The site on this bacterial target, a helix-turn-helix conjugative transposon-like domain-containing protein, posed a problem of mixed chemistry. Its helices displayed leucine, valine and phenylalanine side chains among glutamines and charged residues, so a binder had to cover greasy patches while accommodating their polar neighbors.

Target sequence: MKNNRLLPYETIVQAASGEPEAVGTVLQYYRRRIQCAARVNGRIDQDTEDYITQTLLTAIFKFRFGR

Starting nanobody (VHH): QVQLQESGGGLVQPGGSLRLSCAASGFNFSNYVMYWVRQAPEKGLEWVSTISPDGSYIYYKDSVKGRFTVSRDNAKNTLYLQMNSLKPEDAAQYYCAKYSASKLYDSSSLLSGLYRGQGTQVTVSS

Structure prediction before any mutation:
């Protein structure tokens, strides 16, 4: 139910290698979750949004995806 | 206000080296993934390198791998690109860049949606 759109595996692997278009696709997929987590007093705090975004990217970079 | 100021570009011979610097201010630099991108006259923006906030994860475009080294000094809010074995095809305006959530969703291309500095020119004479 939460995952009406699935990220292709190849996109996740490319994002983990730092490829910027694949990174952008992953960020668009998680945009609403990131914005929800960045809400402070009923509105999105942009600095918190950017921090959560960078934290997600770092976590993706940690995981290696083999072929 | 966010500022990225690139420097260290110049004219070199093929096979030469340059070290680019990027001074960052107006944001918490140590929390951001940073990028080097470049733009040559015949081409659009091209990704060069990515470095994680603590520097533990580093990625390069295949054509520069082994020749370029990205690094950062979070205490000095500075990003670096060491470029060795330079080729004519490396000649470009080089930019350091970061994601901005506001630019991300306004962009038709992720690379063009990055917040970038003014750039520094690298010229490689043949």
């Amino acid at each position: 139910m939460k995952n009406n759109r699935l990220l292709p595996y190849e996109t996740i692997v490319q994002a983990a290698s730092g490829e910027p278009e694949a990174v952008g696709t992953v960020l668009q997929y998680y945009r609403r979750r990131i914005q929800c987590a960045a809400r402070v007093n009923g509105r999105i705090d942009q600095d918190t949004e950017d921090y959560i975004t960078q934290t997600l990217l770092t976590a993706i970079f940690k995981f290696r995806f083999g072929r | 206000q966010v500022q990225l100021q690139e420097s260290g570009g110049g004219l070199v011979q093929p096979g030469g080296s340059l070290r680019l610097s990027c001074a960052a201010s107006g944001f918490n630099f140590s929390n951001y993934v940073m990028y080097w991108v470049r733009q040559a006259p015949e081409k659009g923006l091209e990704w060069v390198s990515t470095i994680s906030p603590d520097g533990s994860y580093i990625y390069y475009k295949d054509s520069v791998k082994g020749r370029f080294t990205v690094s950062r000094d979070n205490a000095k809010n500075t990003l670096y690109l060491q470029m060795n074995s330079l080729k004519p095809e490396d000649a470009a305006q080089y930019y350091c860049a970061k994601y901005s959530a506001s630019k991300l969703y306004d962009s038709s291309s992720l690379l063009s949606g990055l917040y970038r500095g003014q750039g520094t020119q690298v010229t490689v004479s043949s």

All structures and binding outcomes here were computed, not measured. Residues are numbered sequentially along each chain, not by an antibody scheme. Each trial altered the working design, the best one up to that point, and was compared with it.

## Trial 1

N31F + L104I likely left complex formation unaffected, and neither change was kept. In CDR1, Asn31 had only grazed target Tyr51 and Gln54, whereas phenylalanine rested against Tyr51. In CDR3, Leu104 had packed against target Leu27, but isoleucine merely brushed target Gln28. A gain and a loss may have cancelled.

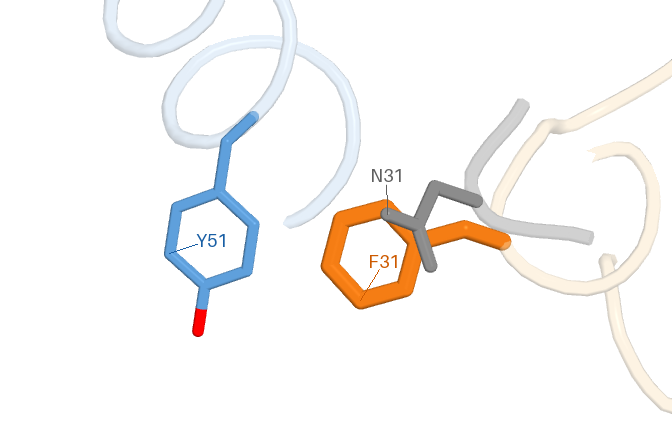
N31F beside target Tyr51, with the old side chain gray, the new one orange and the target blue. These views use one predicted model apiece and draw its polar contacts as dashes; a bond that most other predictions lack is treated as absent in the text.

## Trial 2

The Y59I + L104I change seemed to do nothing to predicted binding and was dropped. Tyr59 in CDR2 had hydrogen-bonded to the target backbone at Ala16 and Phe61. Isoleucine lacked the hydroxyl for this but packed against target Ser17, Gly18 and Phe61, while binder Ile104 only skimmed target Leu27. Those hydrogen bonds appeared dispensable in this setting.

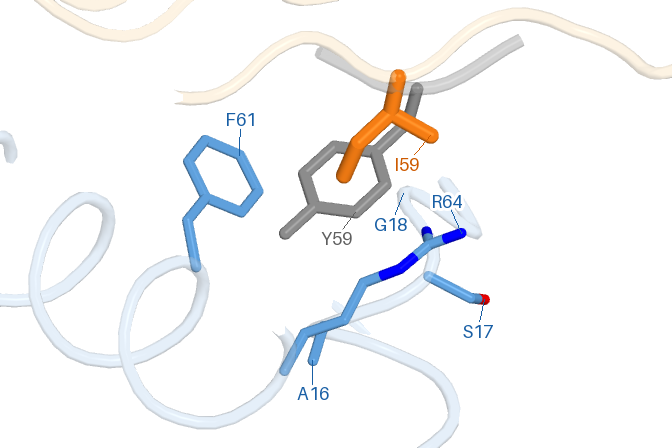
Y59I with target Ala16, Ser17, Gly18 and Phe61.

## Trial 3

The binder bearing Y99L was predicted to engage the target far more tightly, and it became the working design. Tyr99 in CDR3 had leaned on target Leu27 and Leu57, whereas leucine touched them and their neighbors only lightly.

The gains lay elsewhere. Binder Ala101 packed against target Asp50, and binder Tyr105 added packing with target Glu49 and a hydrogen bond from its backbone to target Arg31, although CDR1 lost some packing. Removing the bulky ring may have let the rest of CDR3 settle closer.

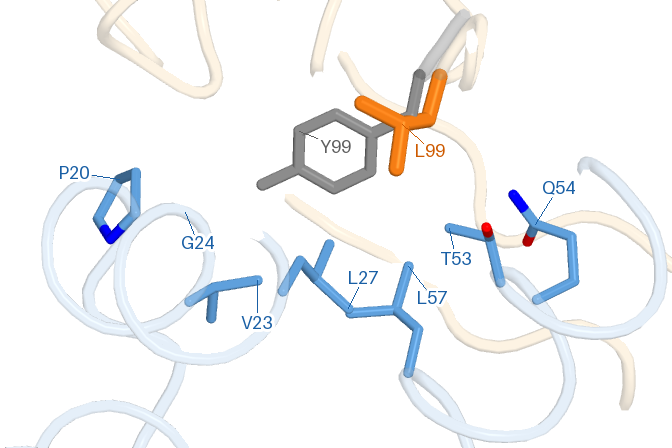
Y99L with target Leu27, Thr53, Gln54 and Leu57.

## Trial 4

Introducing Y32G + L99T gave much looser predicted binding. Tyr32 in CDR1 had hydrogen-bonded to target Asp50 and lain against target Gln54, and glycine kept only a faint touch on the latter. Binder Thr99 gained a hydrogen bond to that glutamine, but packing was lost farther along CDR3. The missing ring, the more polar position 99 or both could have been responsible.

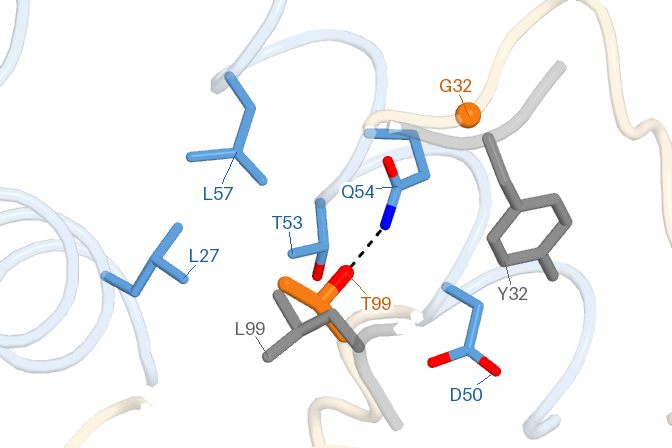
Y32G + L99T with target Asp50, Gln54 and Leu57.

## Trial 5

The computed verdict on Y32L + L99N was greatly reduced binding. The pair removed the binder tyrosine that bonded to target Asp50 and replaced a leucine near target Leu27 and Leu57 with a polar amide. The variant could not be placed reliably on the target, so no new contacts could explain the loss.

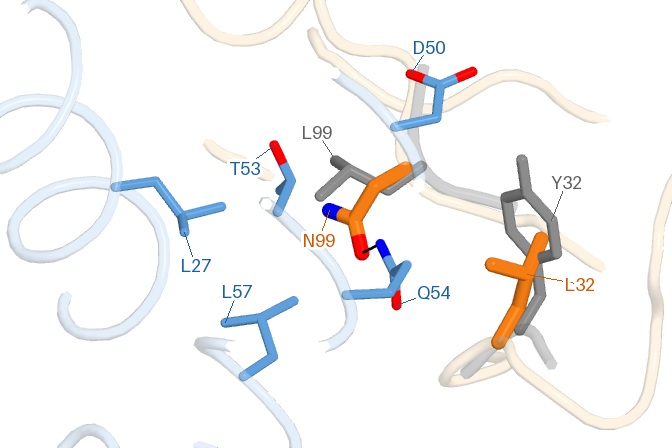
Y32L + L99N with target Leu27, Asp50, Gln54 and Leu57.

## Trial 6

For V33F + P53I, the prediction was weakened binding. In CDR1, Phe33 kept valine's backbone hydrogen bond to target Gln54 and extended its packing from target Leu57 and Phe61 to Gln54 and Thr58. In CDR2, Ile53 lost proline's faint contact with target Thr58. Binder Thr50 and Leu110 also came away from target Phe61 and Gly24, respectively, suggesting that local gains disturbed the wider fit.

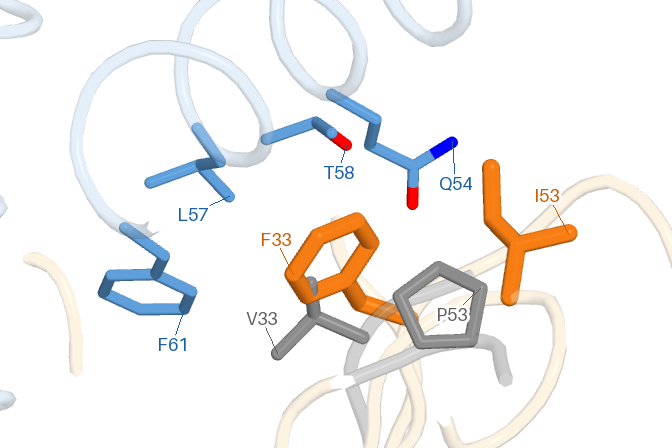
V33F + P53I with target Gln54, Leu57, Thr58 and Phe61.

## Trial 7

S102P likely disfavored complex formation strongly. Ser102 in CDR3 had grazed target Gln46 and Glu49. Proline packed against that glutamine, but binder Ala101 and Tyr105 lost their packing with target Asp50 and Glu49, respectively. Proline restricts the backbone and may have bent the loop unfavorably.

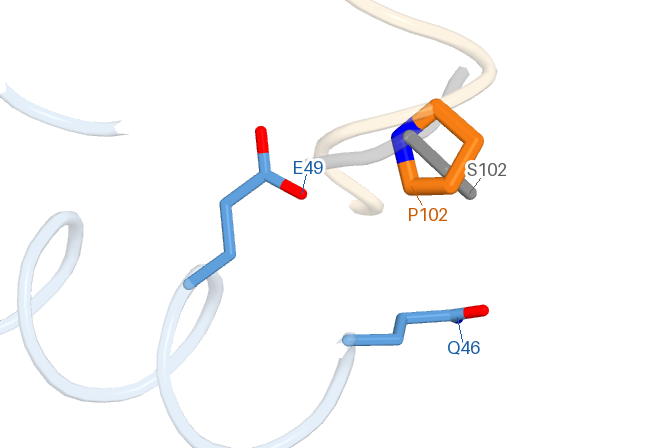
S102P with target Gln46 and Glu49.

## Trial 8

The L99V + Y105W change seemed to help predicted binding and was carried forward. Binder Val99 made the same light contacts as leucine. Binder Trp105 retained tyrosine's contacts with target Leu27, Gln28 and Arg31, packed against Ile34 in place of Glu49, and hydrogen-bonded to Glu49 in place of Thr53. An indole offers a broad nonpolar face and an NH donor, which plausibly suited this mixed patch, though neither change was tested alone.

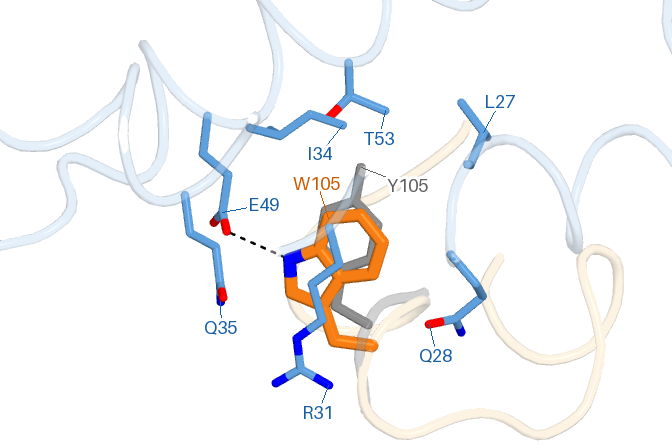
Y105W with target Leu27, Arg31, Ile34, Glu49 and Thr53.

## Trial 9

The binder bearing A101S + W105Y engaged the modelled target far less tightly than the working design did. In CDR3, Ser101 kept alanine's contacts and added hydrogen bonds to target Asp50 and Thr53. Binder Tyr105 gave up tryptophan's packing with target Gln28 and Ile34, and bonded to Thr53 instead of Glu49. The new bonds may not have repaid the lost packing and the cost of stripping water from serine.

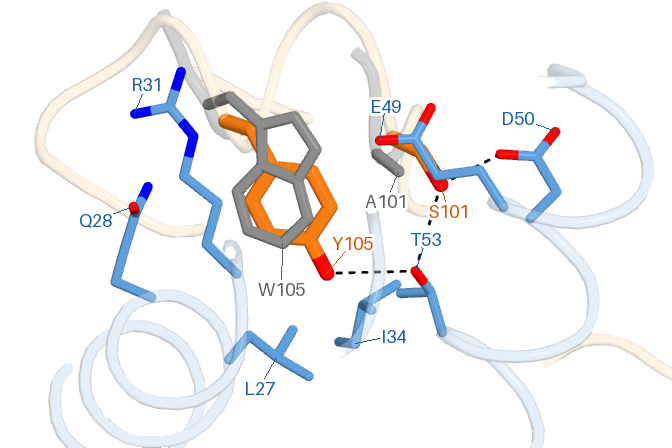
A101S + W105Y with target Ile34, Glu49, Asp50 and Thr53.

## Trial 10

Introducing Y35I loosened predicted binding greatly. Tyr35 in CDR1 had only skimmed target Val23 and Leu57. Isoleucine made no lasting contact, and binder Leu110 slipped off target Gly24. These small differences hardly explained the size of the loss, so the ring may have been supporting the neighboring loops.

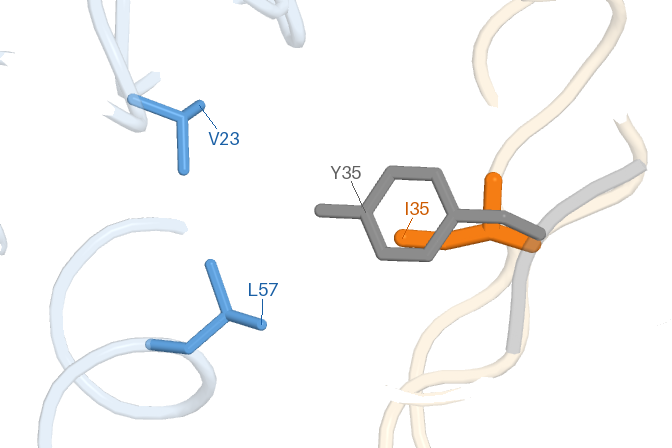
Y35I with target Val23 and Leu57.

## Trial 11

The verdict on A101H + W105D was sharply reduced predicted binding. Compared with alanine, binder His101 reached farther, to target Arg31 and Thr53. Binder Asp105 formed a salt bridge with that arginine but surrendered all of tryptophan's packing. Charge pairing was apparently a poor substitute for the ring, although the larger residue at 101 could also have hurt.

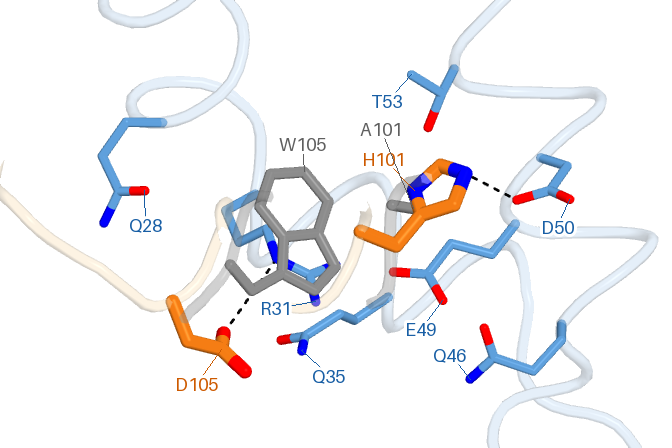
A101H + W105D with target Arg31, Glu49, Asp50 and Thr53.

## Trial 12

For N31F + Y57N, the prediction was improved binding, and both changes entered the working design. Binder Phe31 packed against target Tyr51 and Gln54, which asparagine had only brushed. In CDR2, Tyr57 had lain against target Phe61 and Lys62. Asparagine stayed against Phe61 and hydrogen-bonded to its backbone and to Lys62, which also gained a bond from binder Ser56.

A small amide plausibly suited this polar edge. N31F had appeared in a neutral pair in trial 1, but on a different background, so the credit could not be divided.

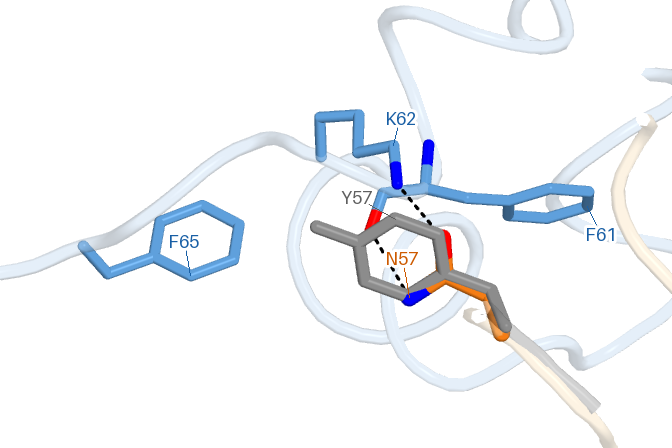
Y57N with target Phe61, Lys62 and Phe65.

## Trial 13

V99P likely disfavored complex formation by a wide margin. Binder Pro99 kept valine's packing with target Leu57 and added Gln54, yet binder Ser56 and Asn57 lost their hydrogen bonds to target Lys62, and binder Leu110 left target Gly24. A constraint at the base of CDR3 may have shifted how the whole nanobody sat.

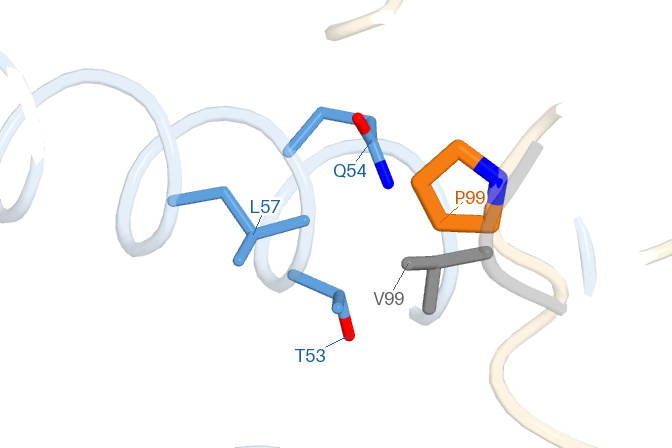
V99P with target Thr53, Gln54 and Leu57.

## Trial 14

The Y59I + L110I change seemed to hurt predicted binding badly. Binder Ile59 lost tyrosine's hydrogen bond to target Ala16 and its packing with Gly18. In CDR3, Ile110 gained a backbone-to-backbone bond with target Pro20 but lost leucine's contact with Gly24. Since Y59I had been tolerated in trial 2, the cause may have been the branching at 110 or a greater reliance on Tyr59 in this later design.

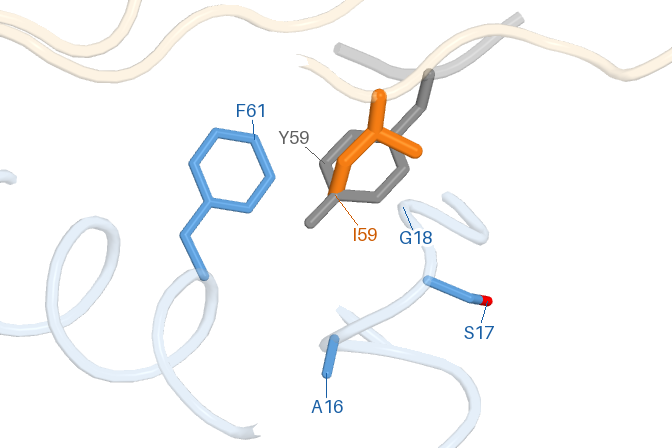
Y59I with target Ala16, Ser17, Gly18 and Phe61.

## Trial 15

The binder bearing S100H + W105D was predicted to hold the target far less tightly. In CDR3, His100 hardly reached target Asp50, like the serine before it. Binder Asp105 only grazed target Gln28 and Arg31, this time without a salt bridge, and the hydrogen bonds from binder Ser56 and Asn57 to target Lys62 disappeared. Losing tryptophan's broad contact seemed the likelier cause, though it was not isolated.

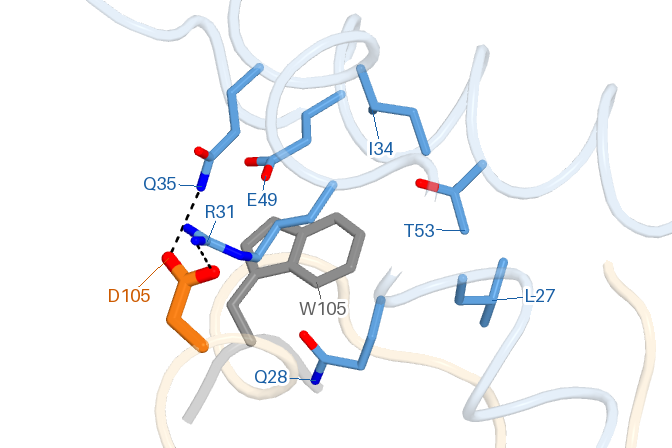
W105D with target Leu27, Gln28, Arg31, Ile34 and Glu49.

## Trial 16

With Y59Q + L104S introduced, computed binding became much looser. Of tyrosine's contacts, binder Gln59 retained only target Ser17. Binder Ser104 lost both leucine's packing with target Leu27 and its backbone hydrogen bond to Gln28. Both changes put smaller polar groups where larger ones had packed, probably leaving nonpolar target surface uncovered.

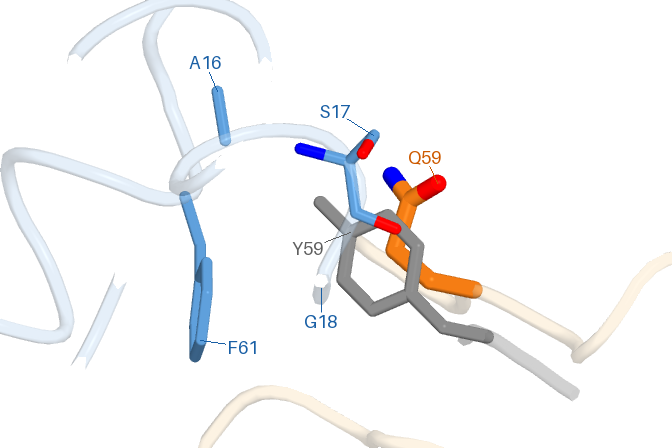
Y59Q with target Ala16, Ser17, Gly18 and Phe61.

## Trial 17

The modelled verdict on Y32T + Y59W was reduced binding. Binder Thr32 packed against target Gln54 as tyrosine had. Binder Trp59 preserved the old packing but moved its hydrogen bond from the backbone of target Ala16 to that of Ser17. Nearby, binder Asn57 lost its hold on target Phe61, and binder Ser56 its bond to target Lys62, perhaps because the larger ring displaced CDR2.

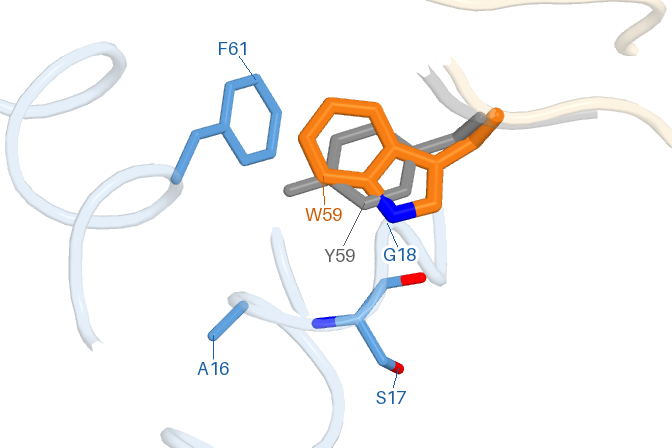
Y59W with target Ala16, Ser17, Gly18 and Phe61.

## Trial 18

For Y35I, now made on the newer working design, the prediction was again greatly weakened binding. Binder Tyr35's faint contacts with target Val23, Leu57 and Phe61 vanished, with no losses elsewhere. The contacts again offered little explanation, but the repeat was consistent with a structural role for the tyrosine.

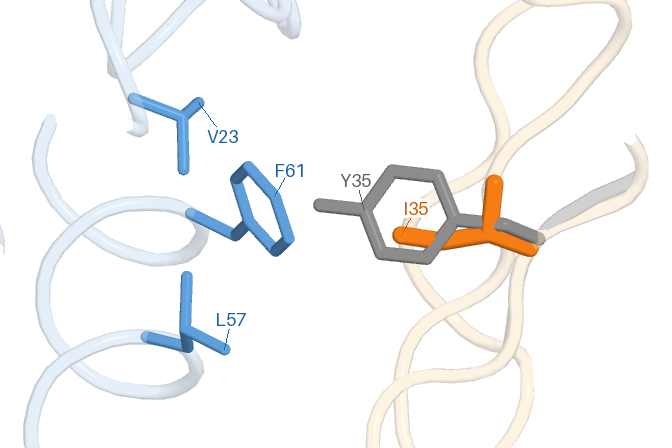
Y35I with target Val23, Leu57 and Phe61.

## Trial 19

A101Y + W105I likely disfavored complex formation severely. It placed a large ring where binder Ala101 had fitted against target Glu49 and Asp50, and removed the indole that had spanned target Leu27 to Ile34. No dependable bound arrangement emerged, so crowding and lost packing remained conjectures.

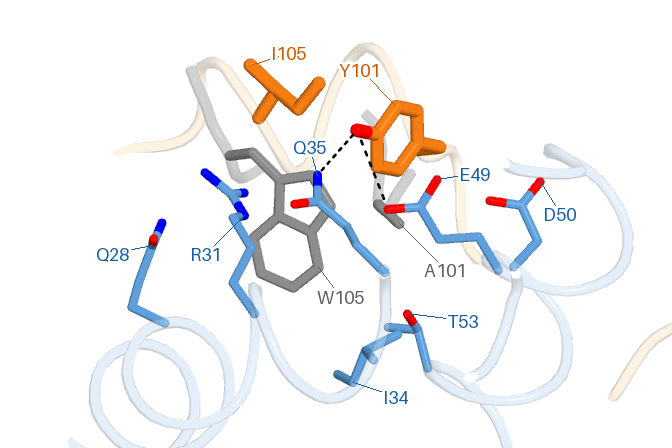
A101Y + W105I with target Arg31, Ile34, Glu49 and Asp50.

## The final design and its lessons

The best design came from trial 12 and carried N31F + Y57N + Y99V + Y105W relative to the start. It was predicted to bind far better than the starting nanobody, through a confidently modelled interface.

Final sequence: QVQLQESGGGLVQPGGSLRLSCAASGFNFSFYVMYWVRQAPEKGLEWVSTISPDGSNIYYKDSVKGRFTVSRDNAKNTLYLQMNSLKPEDAAQYYCAKVSASKLWDSSSLLSGLYRGQGTQVTVSS

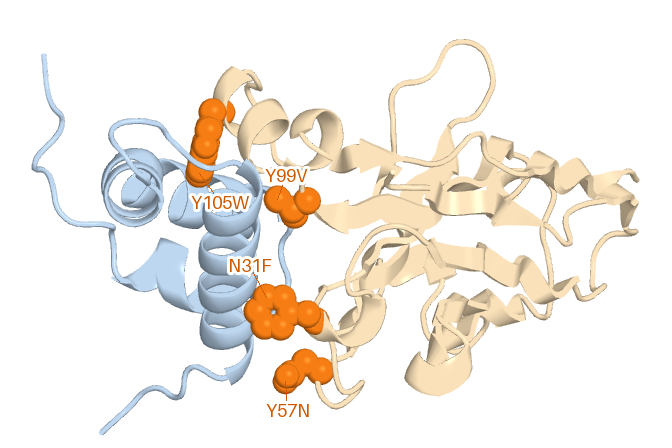
The final complex, with the target pale blue, the binder pale orange and the side chains that differ from the start as orange spheres.

In CDR3, the predictions favored a modest aliphatic residue, leucine or valine, at binder position 99, where replacing tyrosine with leucine gave the only gain traced to a single change. The favored combination also had tryptophan at 105, spanning target Leu27, Gln28, Arg31 and Ile34 and bonding to Glu49, with a small alanine at 101 and leucines at 104 and 110 covering nonpolar helix surface.

Elsewhere, the favored binder had aromatic Phe31 and Tyr32 against target Gln54, compact Val33 against target Leu57 and Phe61, polar Asn57 beside target Lys62, and Tyr59 reaching the backbone of target Ala16. Binder Tyr35 was worth keeping despite its slight contact. The predictions argued against proline at binder positions 99 and 102, and against combinations that enlarged 33 or 101, shrank 105, or traded nonpolar packing at 99 or 104 for polar groups.